# Reading a strand-and-helix interface on dTDP-4-dehydrorhamnose 3,5-epimerase

The residue to watch at this site is a tyrosine on the target. One strand of the binder pairs with the backbone beside it, while a binder helix lies across its side chain. The target is dTDP-4-dehydrorhamnose 3,5-epimerase from Alphaproteobacteria, an enzyme of the pathway that makes the sugar rhamnose. The binder is a 78-residue minibinder. Every structure and every outcome below is computed by a structure prediction model; nothing here has been measured in a lab.

Target sequence: MQDNQSFSVHAGTVRGLHFQLEPFAQAKLVRVLAGSILDVAVDLRRSSPTYLRHVAVRLDAQKGEQLYVPTGFAHGFCTLEPNTMAAYKVSAYYSREHDRSLAWNDPEIGVKWTVDLDAAVLSDKDRAAPNVKDIGPVFA

Starting binder sequence: MEEIEELTLNVKVGGRRVRYVSVELEEVAPLVVYLRIKVPDEDDEEAVDKVSREIIERLVRTGSYREAVEYLRRVLGR

Co-folded model of the target and the binder:
């Protein structure tokens, strides 16, 4: 549906966690064009047996690795090398009205980022994202 | 660690060419799927895209990792 690319000069750059509400929920196919990332998905489906659990998977450009993340997950990544380019295809167009964020460092979710938390580089939006307890259930 | 599924899939590349493309798949959470697509030429983006799309279409259509893998192996596999 839509192709996105993200280039980061510095290792330890965190993007996310992001999702969109229905009917613009996004599935994503994530790969790395240069460098490597830790790709993270958090299950936000309230009825799921893995609700609020997460996975973190290393993706390396040189190994041809990809991660498919269905709708209902918040998604983000951390760059593991300088000059990393992530690419991802999404199943729905961007919708600002439906775009939502979840705190990358939410203590209830407990993502184990491989970067030193004090050294992580984030946008102001991502740094200010709410914890899951403050957003409530967002998917069935 | 769940079992990694290894597949060799037929895909059309460049219109009429049929290639066998090796793929490793692993379901790391419900319907969150790791893919590693092994092509002989790292610059064969068309083959990577076509294999990825076939896999994802089947995952979406079935809503089931096991059913998707079974279909891919039976219908497109070698």
């Amino acid at each position: 549906m839509q192709d996105n690319q993200s280039f980061s000069v510095h290792a330890g750059t965190v993007r996310g966690l992001h999702f969109q509400l229905e009917p613009f929920a996004q599935a994503k196919l994530v790969r790395v064009l240069a460098g490597s990332i830790l790709d993270v998905a958090v299950d936000l489906r309230r009825s799921s047996p893995t609700y609020l659990r997460h996975v973190a998977v290393r993706l390396d450009a040189q190994k041809g690795e990809q991660l498919y993340v269905p709708t209902g997950f918040a998604h983000g990544f951390c760059t593991l090398e300088p000059n990393t380019m992530a690419a991802y295809k999404v199943s729905a167009y961007y919708s600002r009205e439906h775009d939502r964020s979840l705190a990358w460092n939410d203590p209830e979710i407990g993502v184990k980022w491989t970067v030193d938390l004090d050294a992580a580089v984030l946008s102001d939006k991502d740094r200010a994202a709410p914890n899951v307890k403050d957003i409530g259930p967002v998917f069935a | 660690m769940e079992e990694i599924e290894e597949l060799t899939l037929n895909v059309k590349v460049g219109g009429r060419r049929v290639r066998y493309v090796s793929v490793e798949l692993e379901e790391v959470a419900p319907l969150v799927v790791y893919l590693r697509i092994k092509v002989p030429d790292e610059d064969d983006e068309e083959a990577v895209d076509k294999v990825s799309r076939e896999i994802i279409e089947r995952l979406v259509r079935t809503g089931s990792y096991r059913e998707a893998v079974e279909y891919l192996r039976r219908v497109l596999g070698r």

That tyrosine is target Y68. In the starting model, binder strand 3 runs along target residues G64 to Y68, pairing through the backbones of V33, L35 and I37. Ahead of it, binder loop residues P30 and L31 rest on target T50 and P70. On binder helix 1, E45 and D49 form salt bridges with target R31, S52 hydrogen-bonds to target Q66, and I56 and L59 sit against Y68.

Each design below starts from the working design, meaning the best one so far, and is compared with it.

## A29P + L35A

The first swap is on binder strand 2, where A29 only grazes target V55. The second is in the middle of strand 3, where L35 pairs with the backbone of target Q66 and lies against its side chain.

The pair scores far below the working design, which stays unchanged. The model finds no placement it trusts, so there are no new contacts to read. Alanine gives up most of leucine's greasy surface, and proline often disturbs strands, so either swap could be responsible.

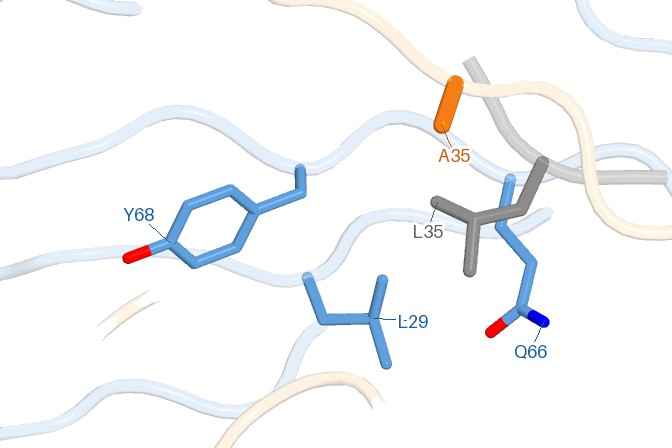
Binder L35A laid onto the earlier design's pose, with the old side chain in gray, the new one in orange and target L29, Q66 and Y68 in blue. The close-ups each come from a single predicted structure, whose polar contacts are dashed; the text counts only contacts that most of the models share.

## S52T

S52 sits on binder helix 1 and hydrogen-bonds to target Q66. Threonine keeps the hydroxyl and adds a methyl group.

The calculation sees essentially no difference, and the working design stands. T52 keeps the hydrogen bond to Q66 and also touches target L29. One extra methyl is probably too small a change to matter much.

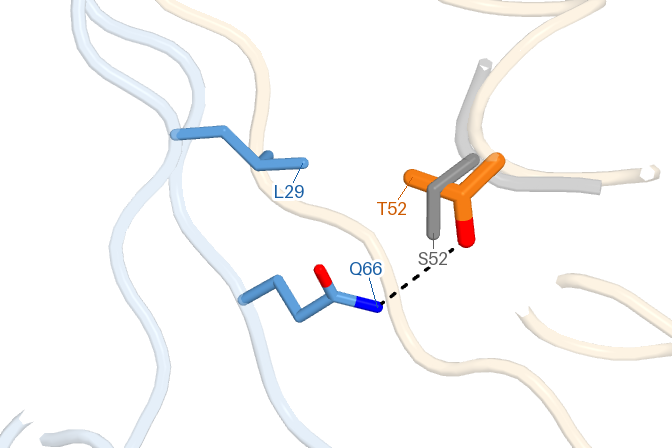
Binder S52T near target L29 and Q66.

## V33I + R36W

Both swaps fall on binder strand 3. V33 pairs with the backbone of target Y68. R36 lies along target K63, with its side chain hydrogen-bonded to that residue's backbone.

This combination is strongly disfavored by the calculation and is not carried forward. Again no reliable pose emerges. Tryptophan removes arginine's charge and adds a great deal of bulk, which makes it the likelier problem, but this design alone can't separate it from V33I.

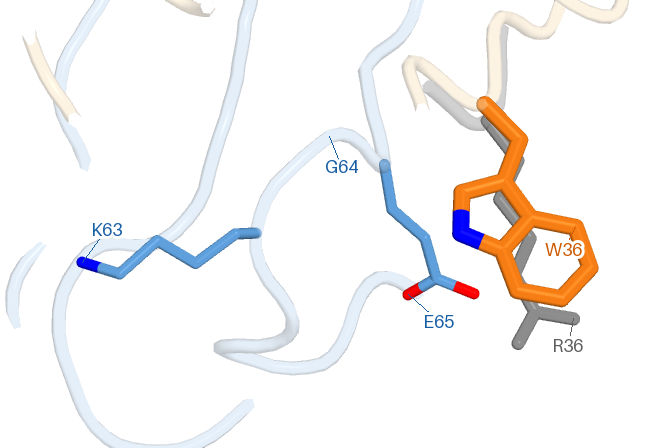
Binder R36W near target K63, G64 and E65.

## V33L + L35E

Here V33, the backbone partner of target Y68, gains a carbon. Its near neighbor L35, which pairs with and packs against target Q66, becomes an acid.

The modelled interaction gets much weaker, and the working design stays as it is. The model can't settle the binder on the site. A plausible reason is that a charged glutamate loses the greasy contact leucine provides, though the two swaps arrive together.

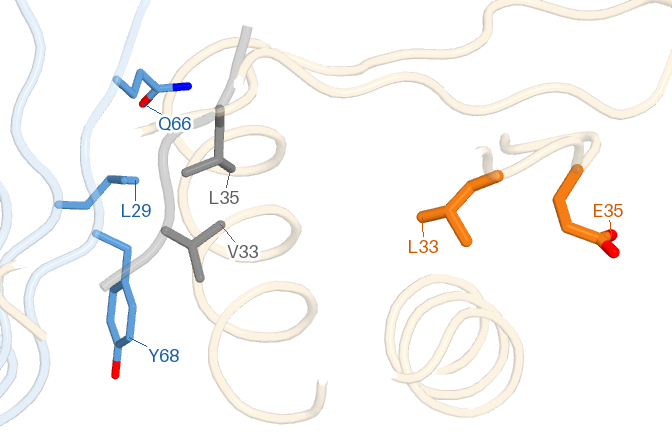
Binder V33L and L35E laid onto the earlier design's pose, near target L29, Q66 and Y68.

## P30S + S52Y

P30 is in the loop before binder strand 3, resting on target T50. S52 is on the helix, hydrogen-bonded to target Q66.

The predicted effect is negative, so neither swap is kept. The local contacts look respectable: S30 hydrogen-bonds to target R45, and Y52 both hydrogen-bonds to and packs on Q66. The losses are elsewhere, including the E45 salt bridge with target R31 and the R36 hydrogen bond to the backbone of K63. The new contacts may not repay those, and the blame can't be divided between the swaps.

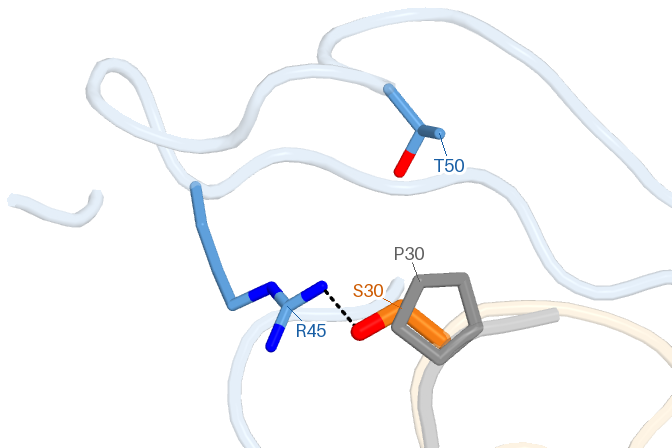
Binder P30S near target R45 and T50.

## L31F + V33L

L31, in the same binder loop, covers target P70. V33 pairs with the backbone of target Y68 on strand 3.

This one scores level with the working design, which remains in place. F31 still covers P70, and L33 keeps its backbone pairing while adding side-chain contact with Y68. Both swaps trade one greasy side chain for another, which probably explains the tie. It also shows that leucine at 33 can be accommodated, at least in this company.

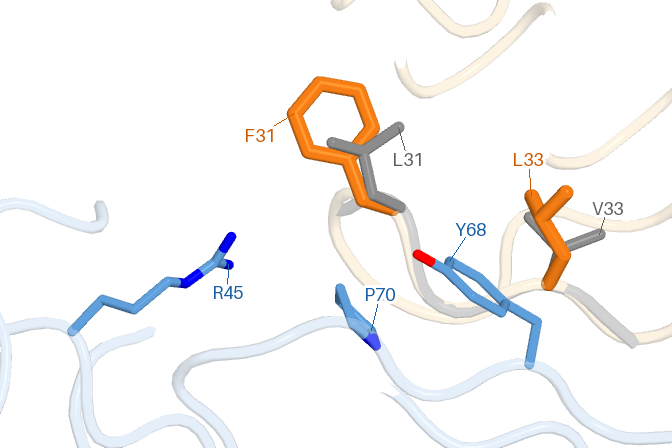
Binder L31F and V33L near target R45, Y68 and P70.

## L35D

This is a single swap at the center of binder strand 3. L35 pairs with the backbone of target Q66 and packs on its side chain; aspartate is shorter and negatively charged.

The calculation puts it far below the working design, which is retained. The model offers no dependable pose. With no second swap to share the blame, the cost belongs to aspartate, likely because a small charged group replaces a large greasy one.

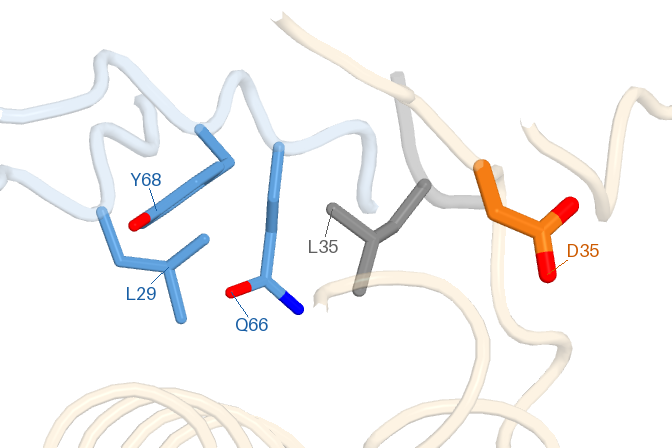
Binder L35D laid near target L29, Q66 and Y68.

## L35Y + I56V

Position 35 now receives an aromatic side chain in place of the leucine that packs on target Q66. On the helix, I56, which touches target L29 and Y68, loses one carbon.

The modelled interaction gets weaker, and the working design doesn't change. Yet Y35 keeps the backbone pairing and adds contacts with L29 and Q66, while V56 still reaches both of its old partners. The contacts don't account for the drop, and the two swaps can't be told apart.

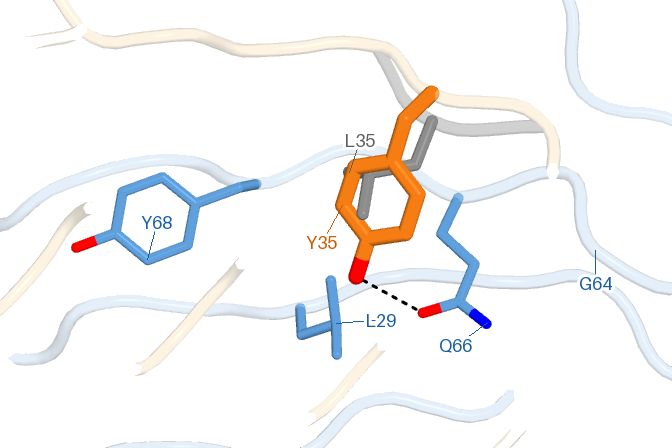
Binder L35Y near target L29, G64, Q66 and Y68.

## V60E

V60 is near the end of binder helix 1, where it only skims target Y68. Glutamate is longer and carries a negative charge.

This single swap scores above the working design and replaces it, so E60 is present in every design from here on. The new side chain packs on Y68 and hydrogen-bonds to it. Glutamate probably helps because it can reach the tyrosine and offer it a polar partner, which valine can't do.

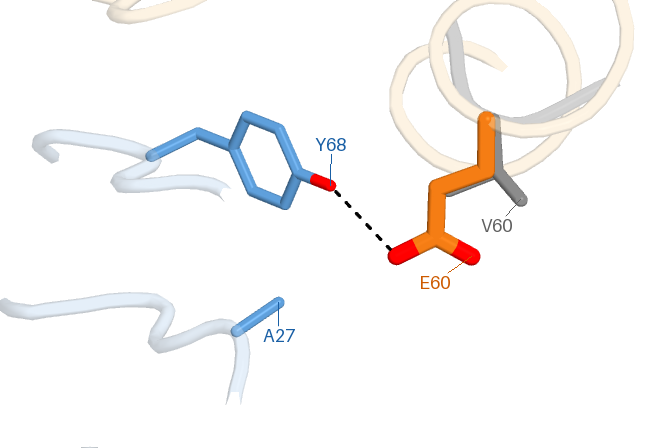
Binder V60E near target A27 and Y68.

## V32Y + V48T

V32 is on binder strand 3, tucked against target L67, P70 and F73. V48 is on the helix and only brushes target Q66.

Despite the extra aromatic surface, the pair lands far below the working design, and E60 goes forward without it. Y32 touches more of the target than valine did, including A41, V55 and V69, and hydrogen-bonds to D39. T48 sits much as V48 did. The contact list doesn't explain the result; it may be that tyrosine is simply too bulky here.

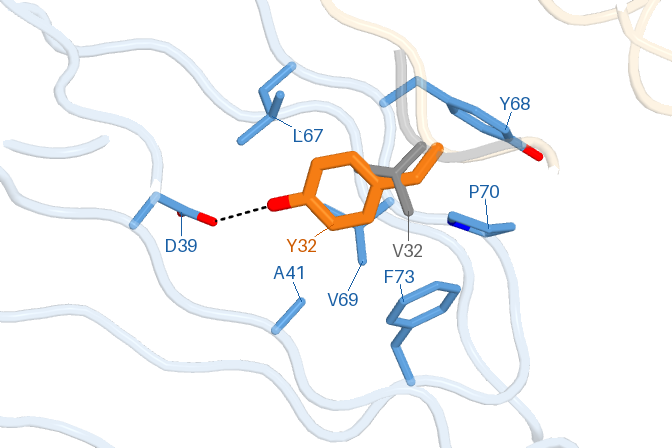
Binder V32Y near target D39, A41, L67, Y68, V69, P70 and F73.

## R53S

R53 is on binder helix 1 and has no lasting contact with the target in the current model. Serine is small and uncharged.

The score barely moves, and the working design is kept. S53 makes no lasting contact either, so a flat result is what the model's contacts would suggest.

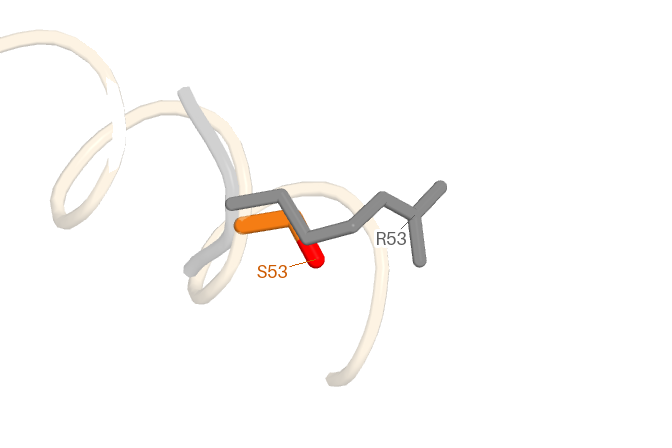
Binder R53S, with no target residue close enough to be drawn.

## P30L + R36K

P30 again starts out resting on target T50. R36, on strand 3, now has only slight contact with target G64 and E65. Lysine keeps its positive charge.

Predicted binding is unchanged within the resolution of the calculation, so the swaps are not adopted. L30 makes only loose contact with R45, P70 and F73, while K36 lies along target K63. Keeping a basic residue at 36 may be part of why this pair is tolerated.

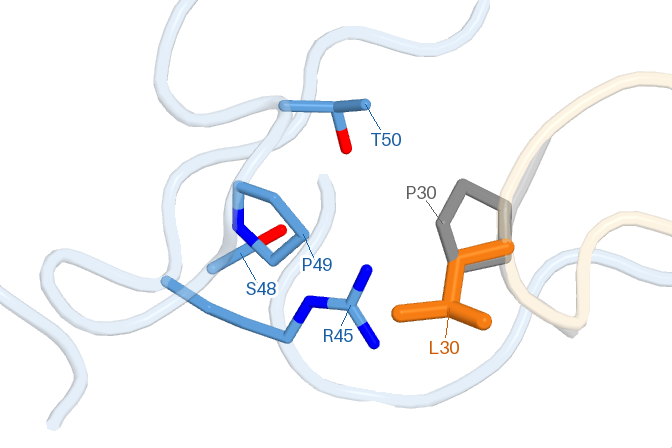
Binder P30L near target R45, S48, P49 and T50.

## L31T

L31 covers target P70 from the loop ahead of binder strand 3. Threonine is smaller and more polar.

On its own, this swap is disfavored by the calculation, and leucine stays. T31 still touches P70, but binder L59 loses its contact with target Y68, and V28 lets go of V55 while picking up V57. Threonine's smaller greasy surface is the likely weakness.

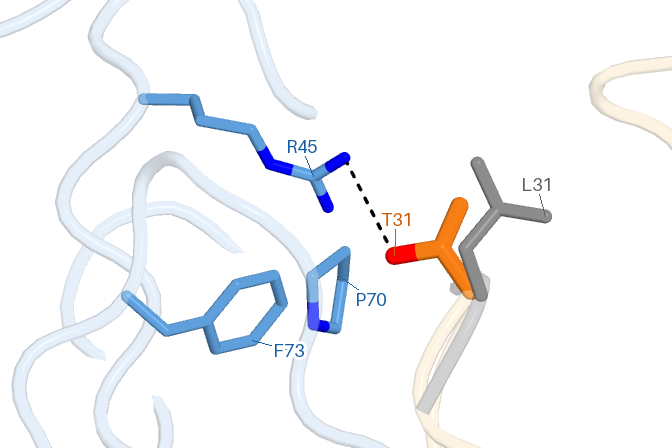
Binder L31T near target R45, P70 and F73.

## Y34D + D43M

Y34, on binder strand 3, packs on target L59 and E65 and hydrogen-bonds to E65. D43 is in the loop leading to the helix and has no steady partner.

The predicted effect is large and negative, and the working design is left alone. D34 ends up close to E65, so two negative charges face each other where there had been a hydrogen bond. M43 barely meets target K63. Charge repulsion at position 34 is the natural suspect, although M43 is never tried by itself.

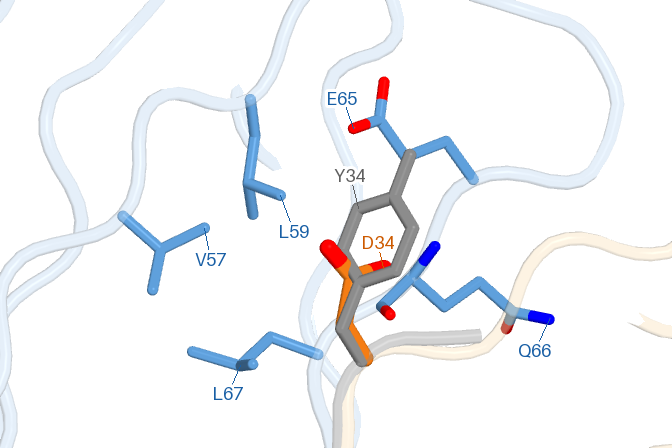
Binder Y34D near target V57, L59, E65, Q66 and L67.

## D43A

The same loop residue is now changed alone. D43 has no steady target contact in the working design, and alanine removes its charge.

The computed score holds steady, so the aspartate remains. A43 doesn't reach the target either. This shows that D43 can lose its charge at no predicted cost, though it doesn't test methionine directly.

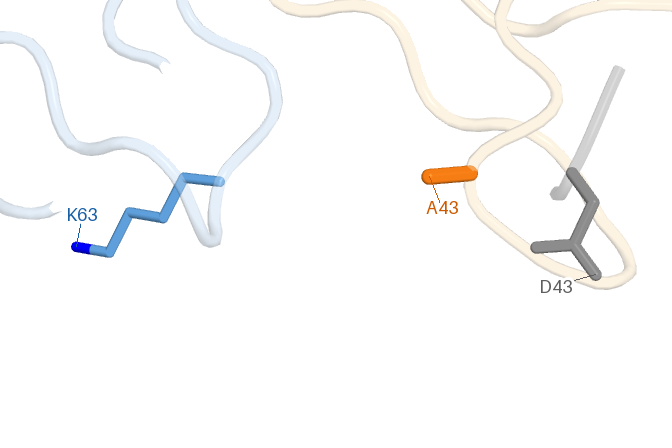
Binder D43A near target K63.

## S52N + I56M

Two helix positions change together. S52 hydrogen-bonds to target Q66, and I56 packs on L29 and Y68. Asparagine stays polar and is larger; methionine is longer and more flexible than isoleucine.

This pair scores above the working design and takes its place, joining E60. N52 keeps the hydrogen bond to Q66 and adds contact with L29 and K89. M56 holds L29 and Y68 and extends to M1, A27, K28, K89, V90 and S91. Longer reach is a reasonable explanation, but the two swaps are never separated.

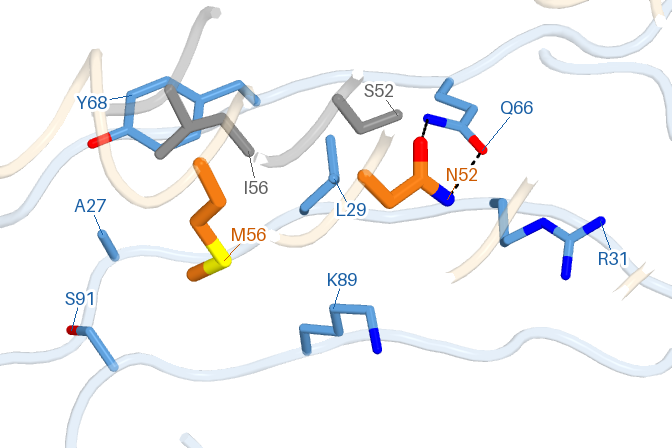
Binder S52N and I56M near target A27, L29, R31, Q66, Y68, K89 and S91.

## L59M

L59, one helix turn from M56's side of the story, packs on target Y68. Methionine is similar in size and also greasy.

The calculation calls it even, and leucine is retained. M59 still packs on Y68, while neighboring E60 trades its packing on that tyrosine for a hydrogen bond. Similar greasy character probably explains the tie.

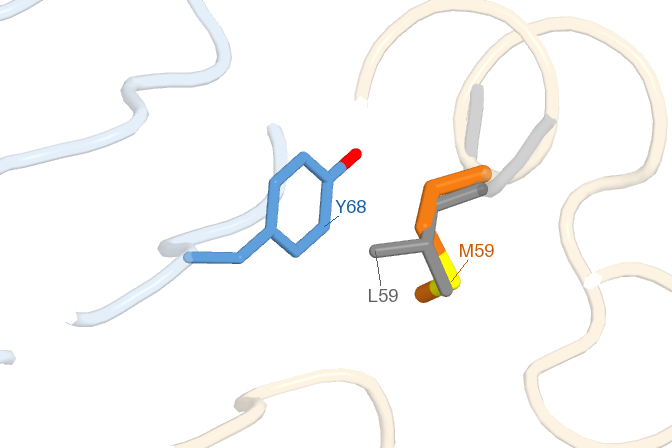
Binder L59M near target Y68.

## V39K

V39 is in the loop after binder strand 3 and has no steady target contact. Lysine is longer and positively charged.

No meaningful shift appears in the predicted interaction, and valine stays. K39 comes only loosely near target Q62. A few contacts rearrange elsewhere, with L35 gaining L29 and N52 losing K89, but the new lysine finds no firm partner of its own.

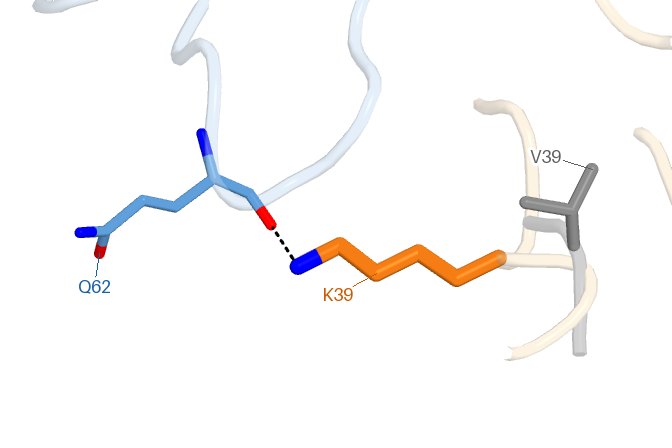
Binder V39K near target Q62.

## The best design overall

The top-scoring design carries V60E + S52N + I56M, and the calculation places it far above the start.

Final binder sequence: MEEIEELTLNVKVGGRRVRYVSVELEEVAPLVVYLRIKVPDEDDEEAVDKVNREIMERLERTGSYREAVEYLRRVLGR

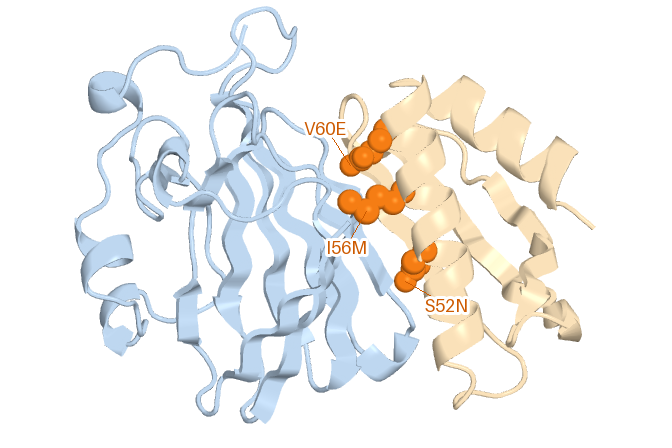
The whole final complex, with the target in pale blue, the binder in pale orange and the side chains that differ from the start as orange spheres.

## What this target wants from a binder

The predictions favor a binder strand paired with target G64 to Y68. At its center, position 35 wants leucine: aspartate alone is very costly, and alanine, glutamate and tyrosine all do worse in combinations. Position 33 pairs through its backbone, and leucine is tolerated there in one pairing. Valine is the safer choice at 32, since the only design with tyrosine there falls sharply, alongside V48T.

Position 34 favors tyrosine, which packs on target L59 and can hydrogen-bond to E65; an acid beside E65 is best avoided, though that evidence comes from a double swap. Position 36 suits a basic residue. Lysine is tolerated alongside P30L, the final model pairs R36 with E65, and tryptophan appears only in a failing pair. At 31, a large greasy side chain over target P70 is favored over threonine.

On the helix, position 52 suits a modest polar side chain that keeps its hydrogen bond to Q66, and position 56 a long, flexible, greasy one that spreads over L29, Y68 and their neighbors. The gain from N52 and M56 is shared, so neither can claim it. Leucine and methionine serve equally at 59, and glutamate at 60 is the clearest single improvement, meeting Y68 with both packing and polarity.

Acids at 45 and 49 match the positive charges of target R31 and K89 in the final model, but neither is tested by a swap. Positions 39 and 43 look permissive to the changes tried. R53 does too, with a caveat: serine was tried before the final model placed R53 in a salt bridge with target D3.

The broader lesson is that more contacts don't guarantee a better prediction. Y32 and Y35 both gain contacts in designs that score lower.